Reading a nanobody interface on a Nudix hydrolase domain

The surface this nanobody covers is a patch of largely nonpolar strands, with an asparagine-bearing loop between two of them and the end of the chain close by. It belongs to a Nudix hydrolase domain-containing protein from the Parcubacteria group. None of these binders has been made or assayed, and all structures and outcomes are computed.

Target: MKIRVRAVIVVNGLILLIHRIKEGLEYWVFPGGGVEESDRSPEQALERECLEEIGVVVRVDNVFADEIKEDVAERELFYRCEILSGEVGTGKGPEFQPGSNYKGTYDFQWIPVAELGRYDAKPETIKNKVIEEVT

Starting nanobody: EVQLAESGGGLVEPGGSLRLSCAASGRIDDDYSMGWGRQAPGKQRELVATIISPGIKAYVDSVKGRFTISRDNAKNTVYLQMNSLKPEDTAVYYCNAQHPSSYPWSNISWGQGTQVTVSS

The predicted pose of the binder on its target:
Amino acid sequence: MKIRVRAVIVVNGLILLIHRIKEGLEYWVFPGGGVEESDRSPEQALERECLEEIGVVVRVDNVFADEIKEDVAERELFYRCEILSGEVGTGKGPEFQPGSNYKGTYDFQWIPVAELGRYDAKPETIKNKVIEEVT
Amino acid sequence: EVQLAESGGGLVEPGGSLRLSCAASGRIDDDYSMGWGRQAPGKQRELVATIISPGIKAYVDSVKGRFTISRDNAKNTVYLQMNSLKPEDTAVYYCNAQHPSSYPWSNISWGQGTQVTVSS
């Protein structure tokens, strides 16, 4: 079973999401990625992913949600995270390098949780849980 | 308890600038996030910007590129530099603060507000 880790970063009513426009579809996703064999734990994998993708060092607090997608044999672990240092958008992922072949739009946005219901943020269950816990 | 006191509001023409200040006192430390929200007449309060320790800044899209948030930790004061002001920026602006380890995240402290009016 493939394990993915996702960061739930909410500060002062604003949540950090990735805005994507790909193949005519517009949506928002939680930062994160796959757990690799070199990772010592899902938490360490998420620390690594946040530094690589976002450009920030995080403290991984607690499991926010644990979702199993049986049809694709995947498990997604959502963790509450706090940013300790860095600058959002300075990650070293392929999407941020000059000359990237990425064909969609990919950027980080801080979105008011009170307005999150108007965004196609995925997965919907996690979006709704965030809304419930902030409002 | 955290007490927040806003200042620097006023009347300004479209395209003008204002700088808001918010002094924090009470049980506050450098780990608190501080920010700004605003409420126009007949509308709900909306978030505008926040500054996260250790200085990471977040803005809603409607003000990005026009507003700059900054913080002086020695004075426990947060600032909002508002440039290229538009009539739709007219609102009462409220300072806010939240401890980053608060859970659930709804525990935000708010100030009394300062009026900003953008009119010709």

Numbering runs sequentially along each chain and follows no antibody scheme. At the outset, the binder's CDR2 lies over target Val11, Ile83 and Trp110, while CDR3 reaches from Asn12 to Arg80 and Val134. Substitutions always refer to the binder, and each design is compared with the template, the best design so far.

Design 1. What happens when S33G/M34Q/P54I/I56L alters CDR1 and CDR2 together? Result: it scores far below the template. Binder Ser33 and Met34 only graze target Asn12 beforehand, while Pro54 rests on Leu84 and Ser85, and Ile56 on Ile83 and Gly86. The variant has no reliable pose, so its contacts cannot identify a cause.

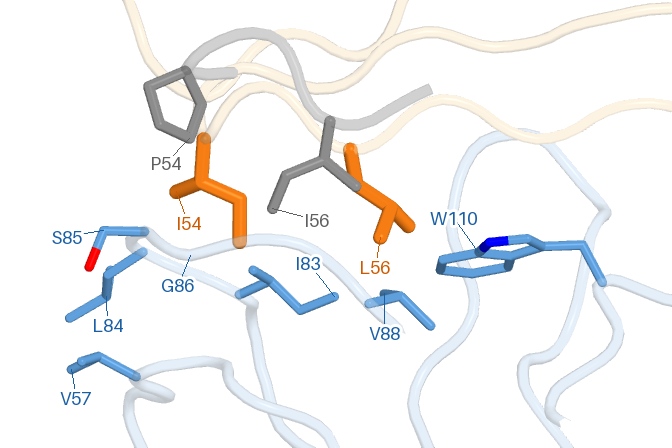
I56L and P54I, overlaid on the earlier pose near target Ile83, Leu84 and Ser85, with old side chains gray, new ones orange and target residues blue. In every panel, a dashed line is a polar contact in that particular model; the description keeps to bonds found in a majority of the models.

Design 2. Does I52L, which moves a single side-chain branch in CDR2, matter? Result: it scores about level with the template, which stays. Binder Ile52 packs against target Val11, whereas the leucine merely brushes Ile83. Binder Ser106 meanwhile gains contact with Val134, so the loss and gain may cancel.

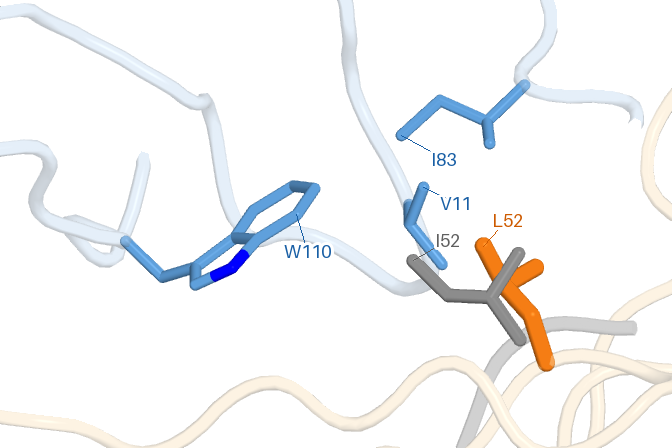
I52L beside target Val11, Ile83 and Trp110.

Design 3. How does CDR2 respond to S53R/P54G/I56S? Result: the score is essentially unchanged, and the template is kept. Binder Arg53 and Gly54 hardly reach target Leu84. Ser56 replaces the isoleucine's packing on Ile83 and Gly86 with a hydrogen bond to the Gly86 backbone, suggesting that this edge accepts polar as well as nonpolar contacts.

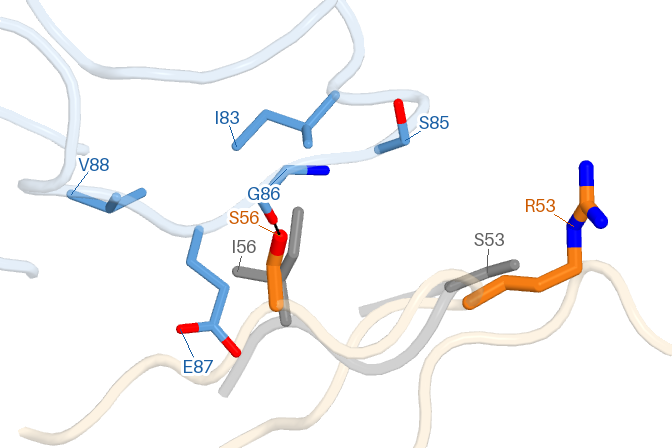
I56S and S53R near target Ile83, Ser85 and Gly86.

Design 4. What does the larger side chain of A58I do in CDR2? Result: the substitution is computed to be favorable, and this becomes the template. Both residues touch target Trp110, but isoleucine probably covers more of its ring. Binder Trp105 and Ser106 gain contacts with Glu133 and Val134, respectively. The gain comes even though binder Thr50 loses its hydrogen bond to Asn12 and its contact with Leu14, and Ile56 leaves Ile83.

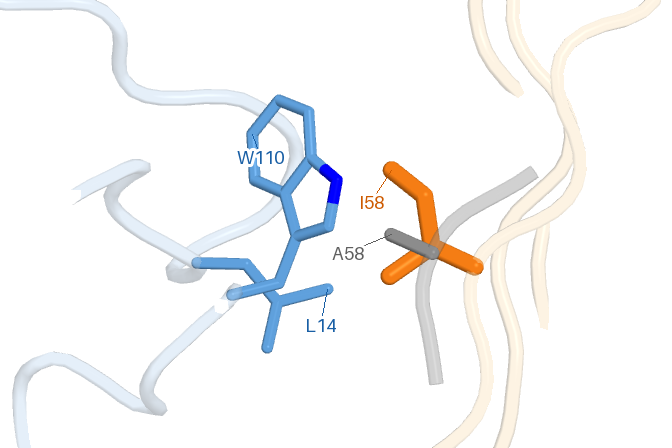
A58I with target Leu14 and Trp110.

Design 5. What follows from G35A/I58N/S101D/P104F, spread over all three CDRs? Result: the set is computed to be strongly unfavorable. No dependable pose emerges. Binder Gly35, Ser101 and Pro104 have only marginal contacts in the template, but Ile58 lies on target Trp110. A polar asparagine may suit that ring poorly, though any of the four substitutions could be responsible.

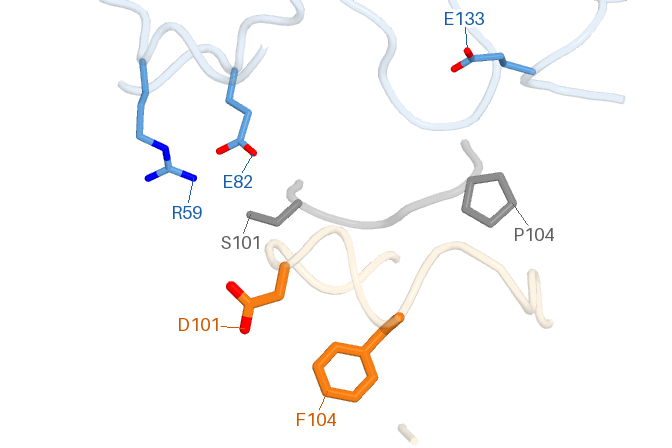
S101D and P104F, overlaid on the earlier pose near target Arg59, Glu82 and Glu133.

Design 6. How does S33A/Y103W/W105I fare? Result: it scores above the template and replaces it. Binder Trp103 takes over the cluster of target Val8, Val10, Phe64, Arg80 and Val134 that Trp105 occupied, giving up the tyrosine's hydrogen bond to Arg80. Ile105 now forms a backbone-to-backbone hydrogen bond with Val134. In CDR1, Ala33 packs against Asn12 where serine made a hydrogen bond, and binder Thr50 regains its own bond to Asn12. Keeping an indole on the cluster while adding a backbone link plausibly helps, but the three substitutions cannot be separated.

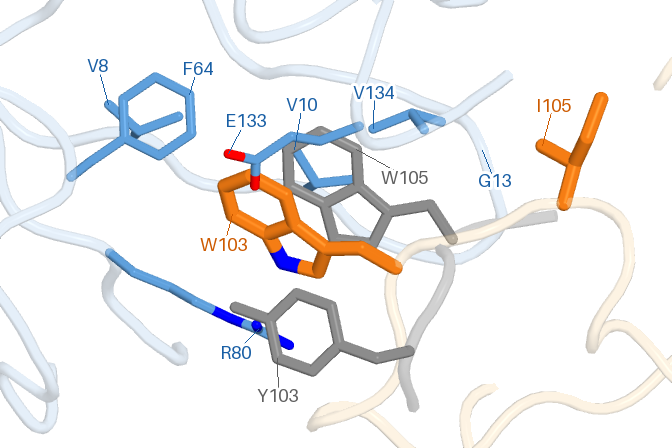
W105I and Y103W, with the old binder overlaid on the new pose, near target Val8, Val10, Phe64, Arg80 and Val134.

Design 7. Where does S53G/G55D/I56L leave CDR2? Result: the design scores below the template. Binder positions 53 and 55 have no lasting target contact before or after, and Leu56 meets target Ile83 as isoleucine did. Farther off, binder Ala33 and Gln98 lose their packing on Asn12. An altered loop shape is possible, since glycine permits backbone angles that other residues resist.

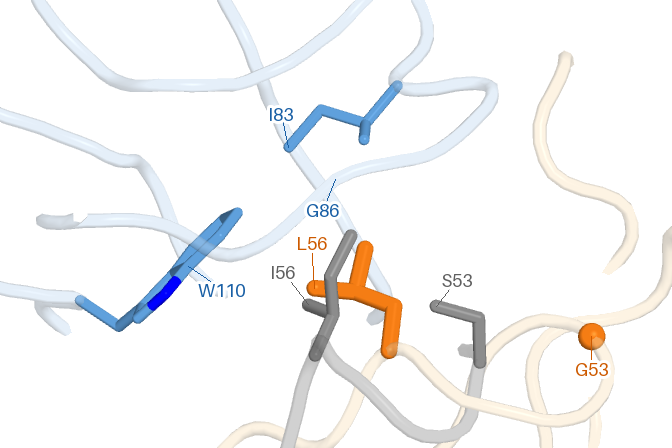
I56L and S53G near target Ile83, Gly86 and Trp110.

Design 8. What about I52L/P104K/S106P, in CDR2 and CDR3? Result: the combination is computed to be favorable and is carried forward. Binder Leu52 keeps the contact with target Val11. Lys104 hydrogen-bonds to the Glu133 backbone, which proline only skimmed, and Pro106 rests on Thr135, where serine had no stable partner. Binder Ile105 also picks up Gly13. Since I52L alone made little difference earlier, a closer fit to the target's C-terminus is the likelier explanation.

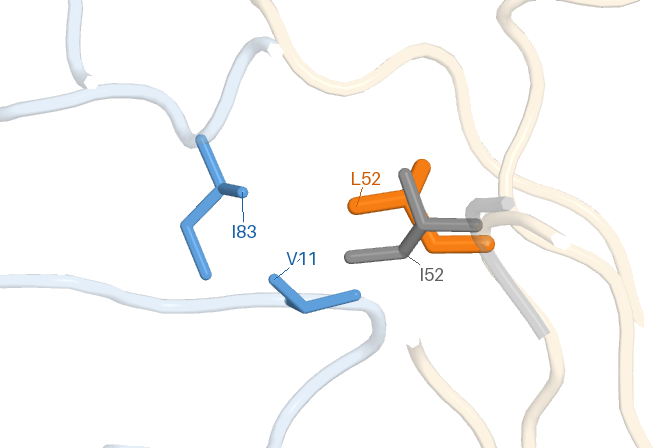
I52L between target Val11 and Ile83.

Design 9. How does CDR3 take A97L/S101D/I108V? Result: this design falls far below the template in score. Binder Asp101 forms a salt bridge with target Arg80, replacing a backbone hydrogen bond. However, the shorter Val108 scarcely reaches Asn12, Leu97 has no steady contact, and binder Lys104 loses its bond to Glu133. Ala33 and Ile58 of the binder also lose packing. An attractive charge pair does not guarantee a better interface overall.

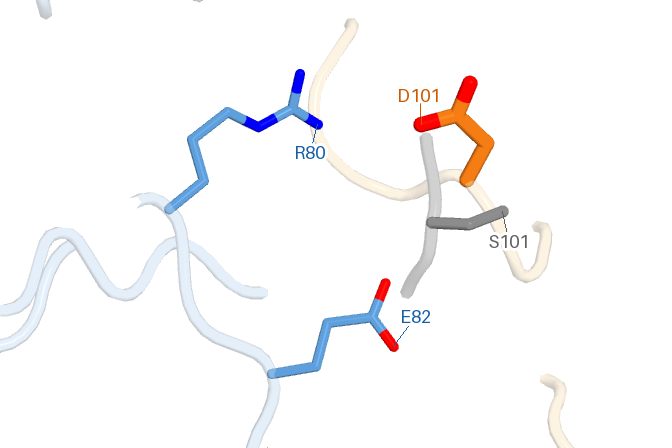
S101D near target Arg80 and Glu82.

Design 10. What comes of S53G/I56L/K57R/N107D? Result: scoring above the template, it takes its place. Binder positions 53, 57 and 107 make no persistent target contact, and Leu56 retains target Ile83 but not Glu87. Binder Gln98 gains a hydrogen bond to the Asn12 backbone, while Ser101 loses one to Arg80. These contacts do not clearly explain the gain. S53G and I56L also appear in design 7, which casts suspicion on G55D there, although the templates differ.

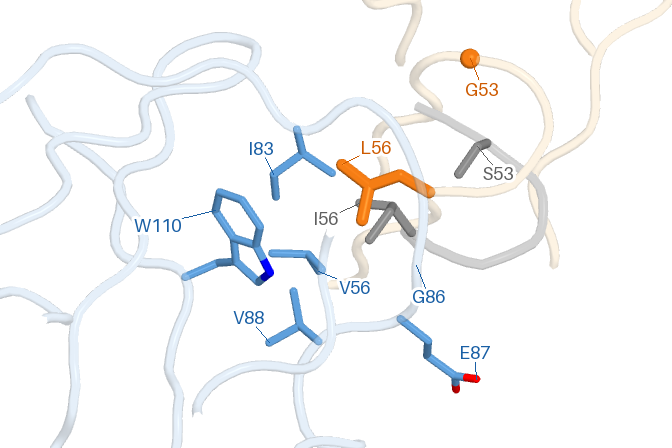
I56L and S53G near target Ile83, Gly86, Glu87 and Trp110.

Design 11. What is the effect of G35Y alone, in CDR1? Result: it is computed to be very unfavorable. Binder Gly35 lies just within reach of target Asn12, and with tyrosine no credible pose is found. There may be no room for a ring beside that loop, or the ring may disturb the nanobody itself.

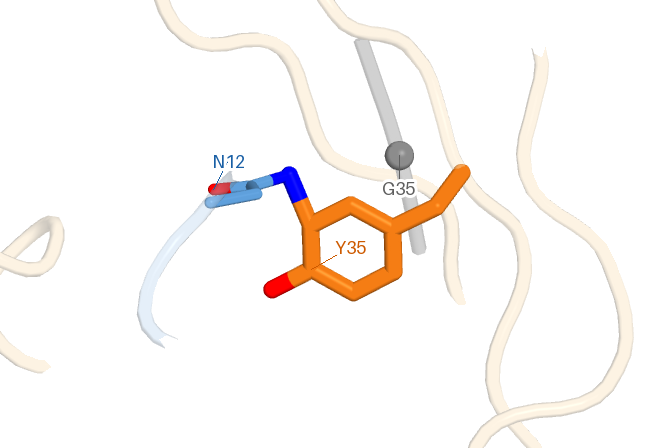
G35Y next to target Asn12.

Design 12. And if the substitutions are G35Y/L56G/N96G? Result: the score is far below the template's. The glycines remove the binder side chains that pack on target Ile83 and hydrogen-bond to Asn12, and again the pose is uncertain. G35Y does as much by itself, so we learn little about either glycine, except that together they do not rescue it.

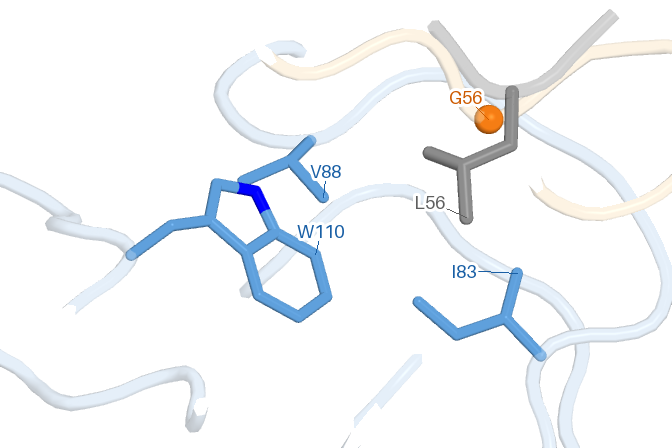
L56G, overlaid on the earlier pose near target Ile83, Val88 and Trp110.

Design 13. Which way does M34L/P54R/L56I/I105L move the score? Result: the set is computed to be unfavorable. Binder Leu34 stays marginal, Arg54 gains a hydrogen bond to the target's Leu84 backbone, and Ile56 adds Ser85 to its Ile83 contact. Leu105 keeps the backbone bond with Val134 but trades Gly13 for Thr135, which binder Pro106 loses. Framework Glu46 also approaches the like-charged target Glu115. Either the CDR3 shift or that repulsion might outweigh the gains.

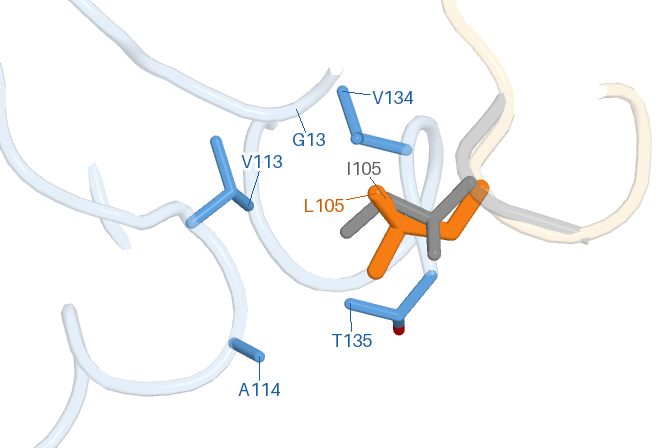
I105L among target Gly13, Val134 and Thr135.

Design 14. What does T50L/I105A/P106A change? Result: it scores far lower than the template. Binder Leu50 touches target Val11, Asn12 and Leu14, but cannot make threonine's hydrogen bond to Asn12. Ala105 preserves the backbone bond with Val134 while losing the packing on Gly13 and Val134, and Ala106 no longer holds Thr135. Two regions change at once, so neither can take sole blame.

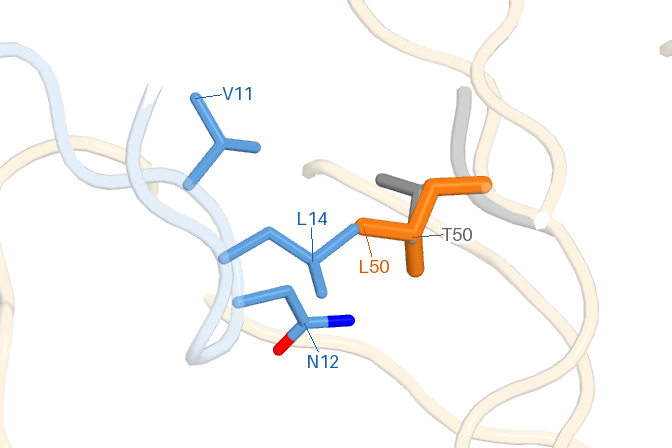
T50L beside target Val11, Asn12 and Leu14.

Design 15. How does a positive charge in CDR3, from I108K, turn out? Result: the substitution is computed to be strongly unfavorable. Binder Lys108 still packs on target Asn12 and adds hydrogen bonds to both its side chain and backbone. Yet binder Gln98 loses its own bond to that backbone, and Glu46 comes near target Glu115. Lysine may displace an existing partner while paying to shed water from its charge.

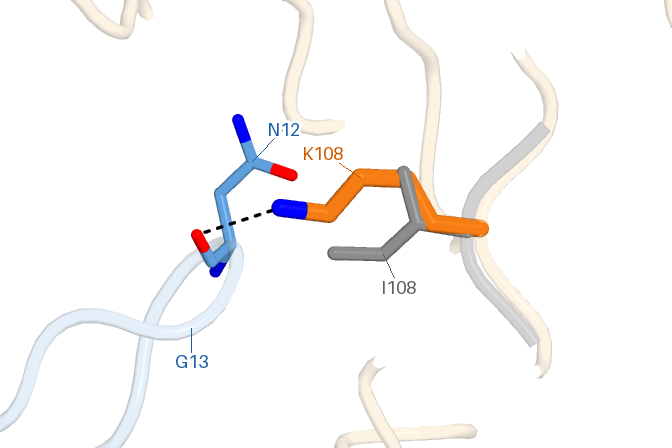
I108K with target Asn12 and Gly13.

Design 16. What does T50M do by itself in CDR2? Result: it scores far below the template. Binder Met50 packs against target Val11 and Asn12 without the hydrogen bond, and binder Ile58 loses Leu14. Together with the leucine variant, this suggests that the site suits a small polar residue. Size may matter as well as bonding, since design 4 improves while losing the same hydrogen bond.

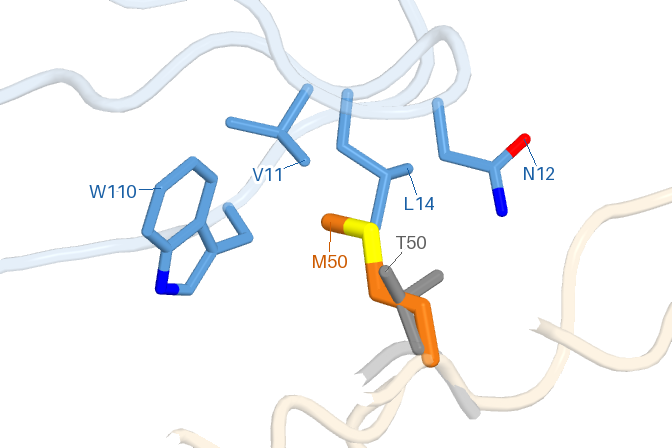
T50M near target Val11, Asn12, Leu14 and Trp110.

Design 17. What is the outcome of L52Y/I58F/K104M? Result: the trio is computed to be highly unfavorable. In the template, binder Leu52 and Ile58 share target Val11, Ile58 also covers Leu14 and Trp110, and Lys104 bonds to the Glu133 backbone. Two rings might crowd this patch, and methionine lacks lysine's donor group, but without a trustworthy pose these remain guesses.

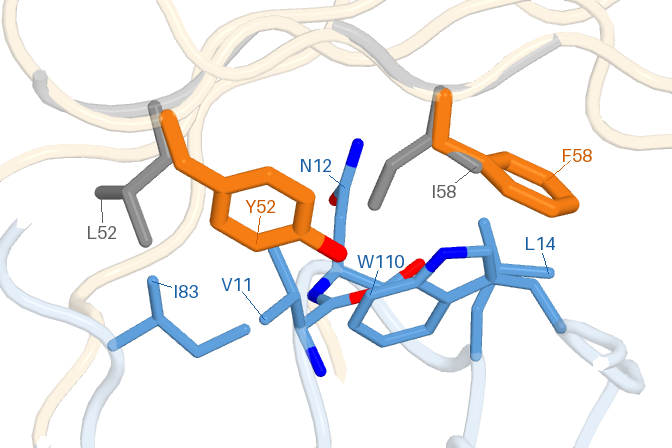
I58F and L52Y, overlaid on the earlier pose near target Val11, Leu14, Ile83 and Trp110.

The best overall is design 10, which accumulates the substitutions of designs 4, 6, 8 and 10. It scores far above the starting nanobody, and its interface is predicted with confidence.

Final nanobody: EVQLAESGGGLVEPGGSLRLSCAASGRIDDDYAMGWGRQAPGKQRELVATILGPGLRIYVDSVKGRFTISRDNAKNTVYLQMNSLKPEDTAVYYCNAQHPSSWKIPDISWGQGTQVTVSS

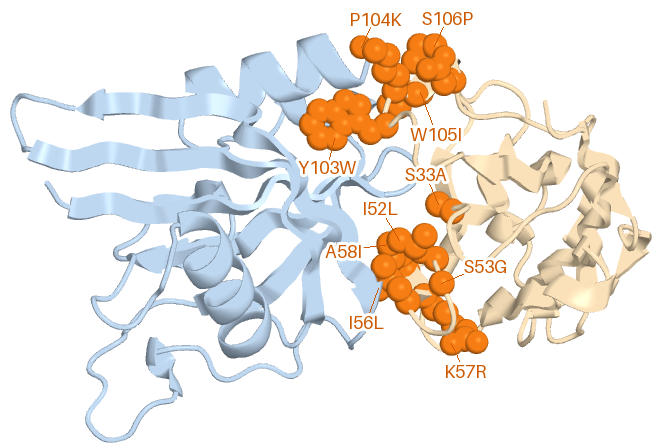
The final complex, with the target pale blue, the binder pale orange and side chains that differ from the start as orange spheres.

So what does this target want? The predictions favor a close-fitting collar around target Asn12: hydrogen bonds from binder Thr50, Asn96 and Gln98, nonpolar packing from Ile108, and glycine at 35. They favor aliphatic side chains on the neighboring strands, with binder Leu47 on Leu14, Leu52 on Val11, Leu56 on Ile83, and Ile58 across Val11, Leu14 and Trp110. In CDR3, they favor a tryptophan at 103 on the cluster around target Phe64, followed by Lys104, Ile105 and Pro106 along target Glu133 to Thr135, although these residues arrived in groups.

The clearest things to avoid, each computed to be costly alone, are tyrosine at binder position 35, methionine at 50 and lysine at 108. All three border target Asn12, where the predictions favor preserving the existing fit over adding bulk or charge.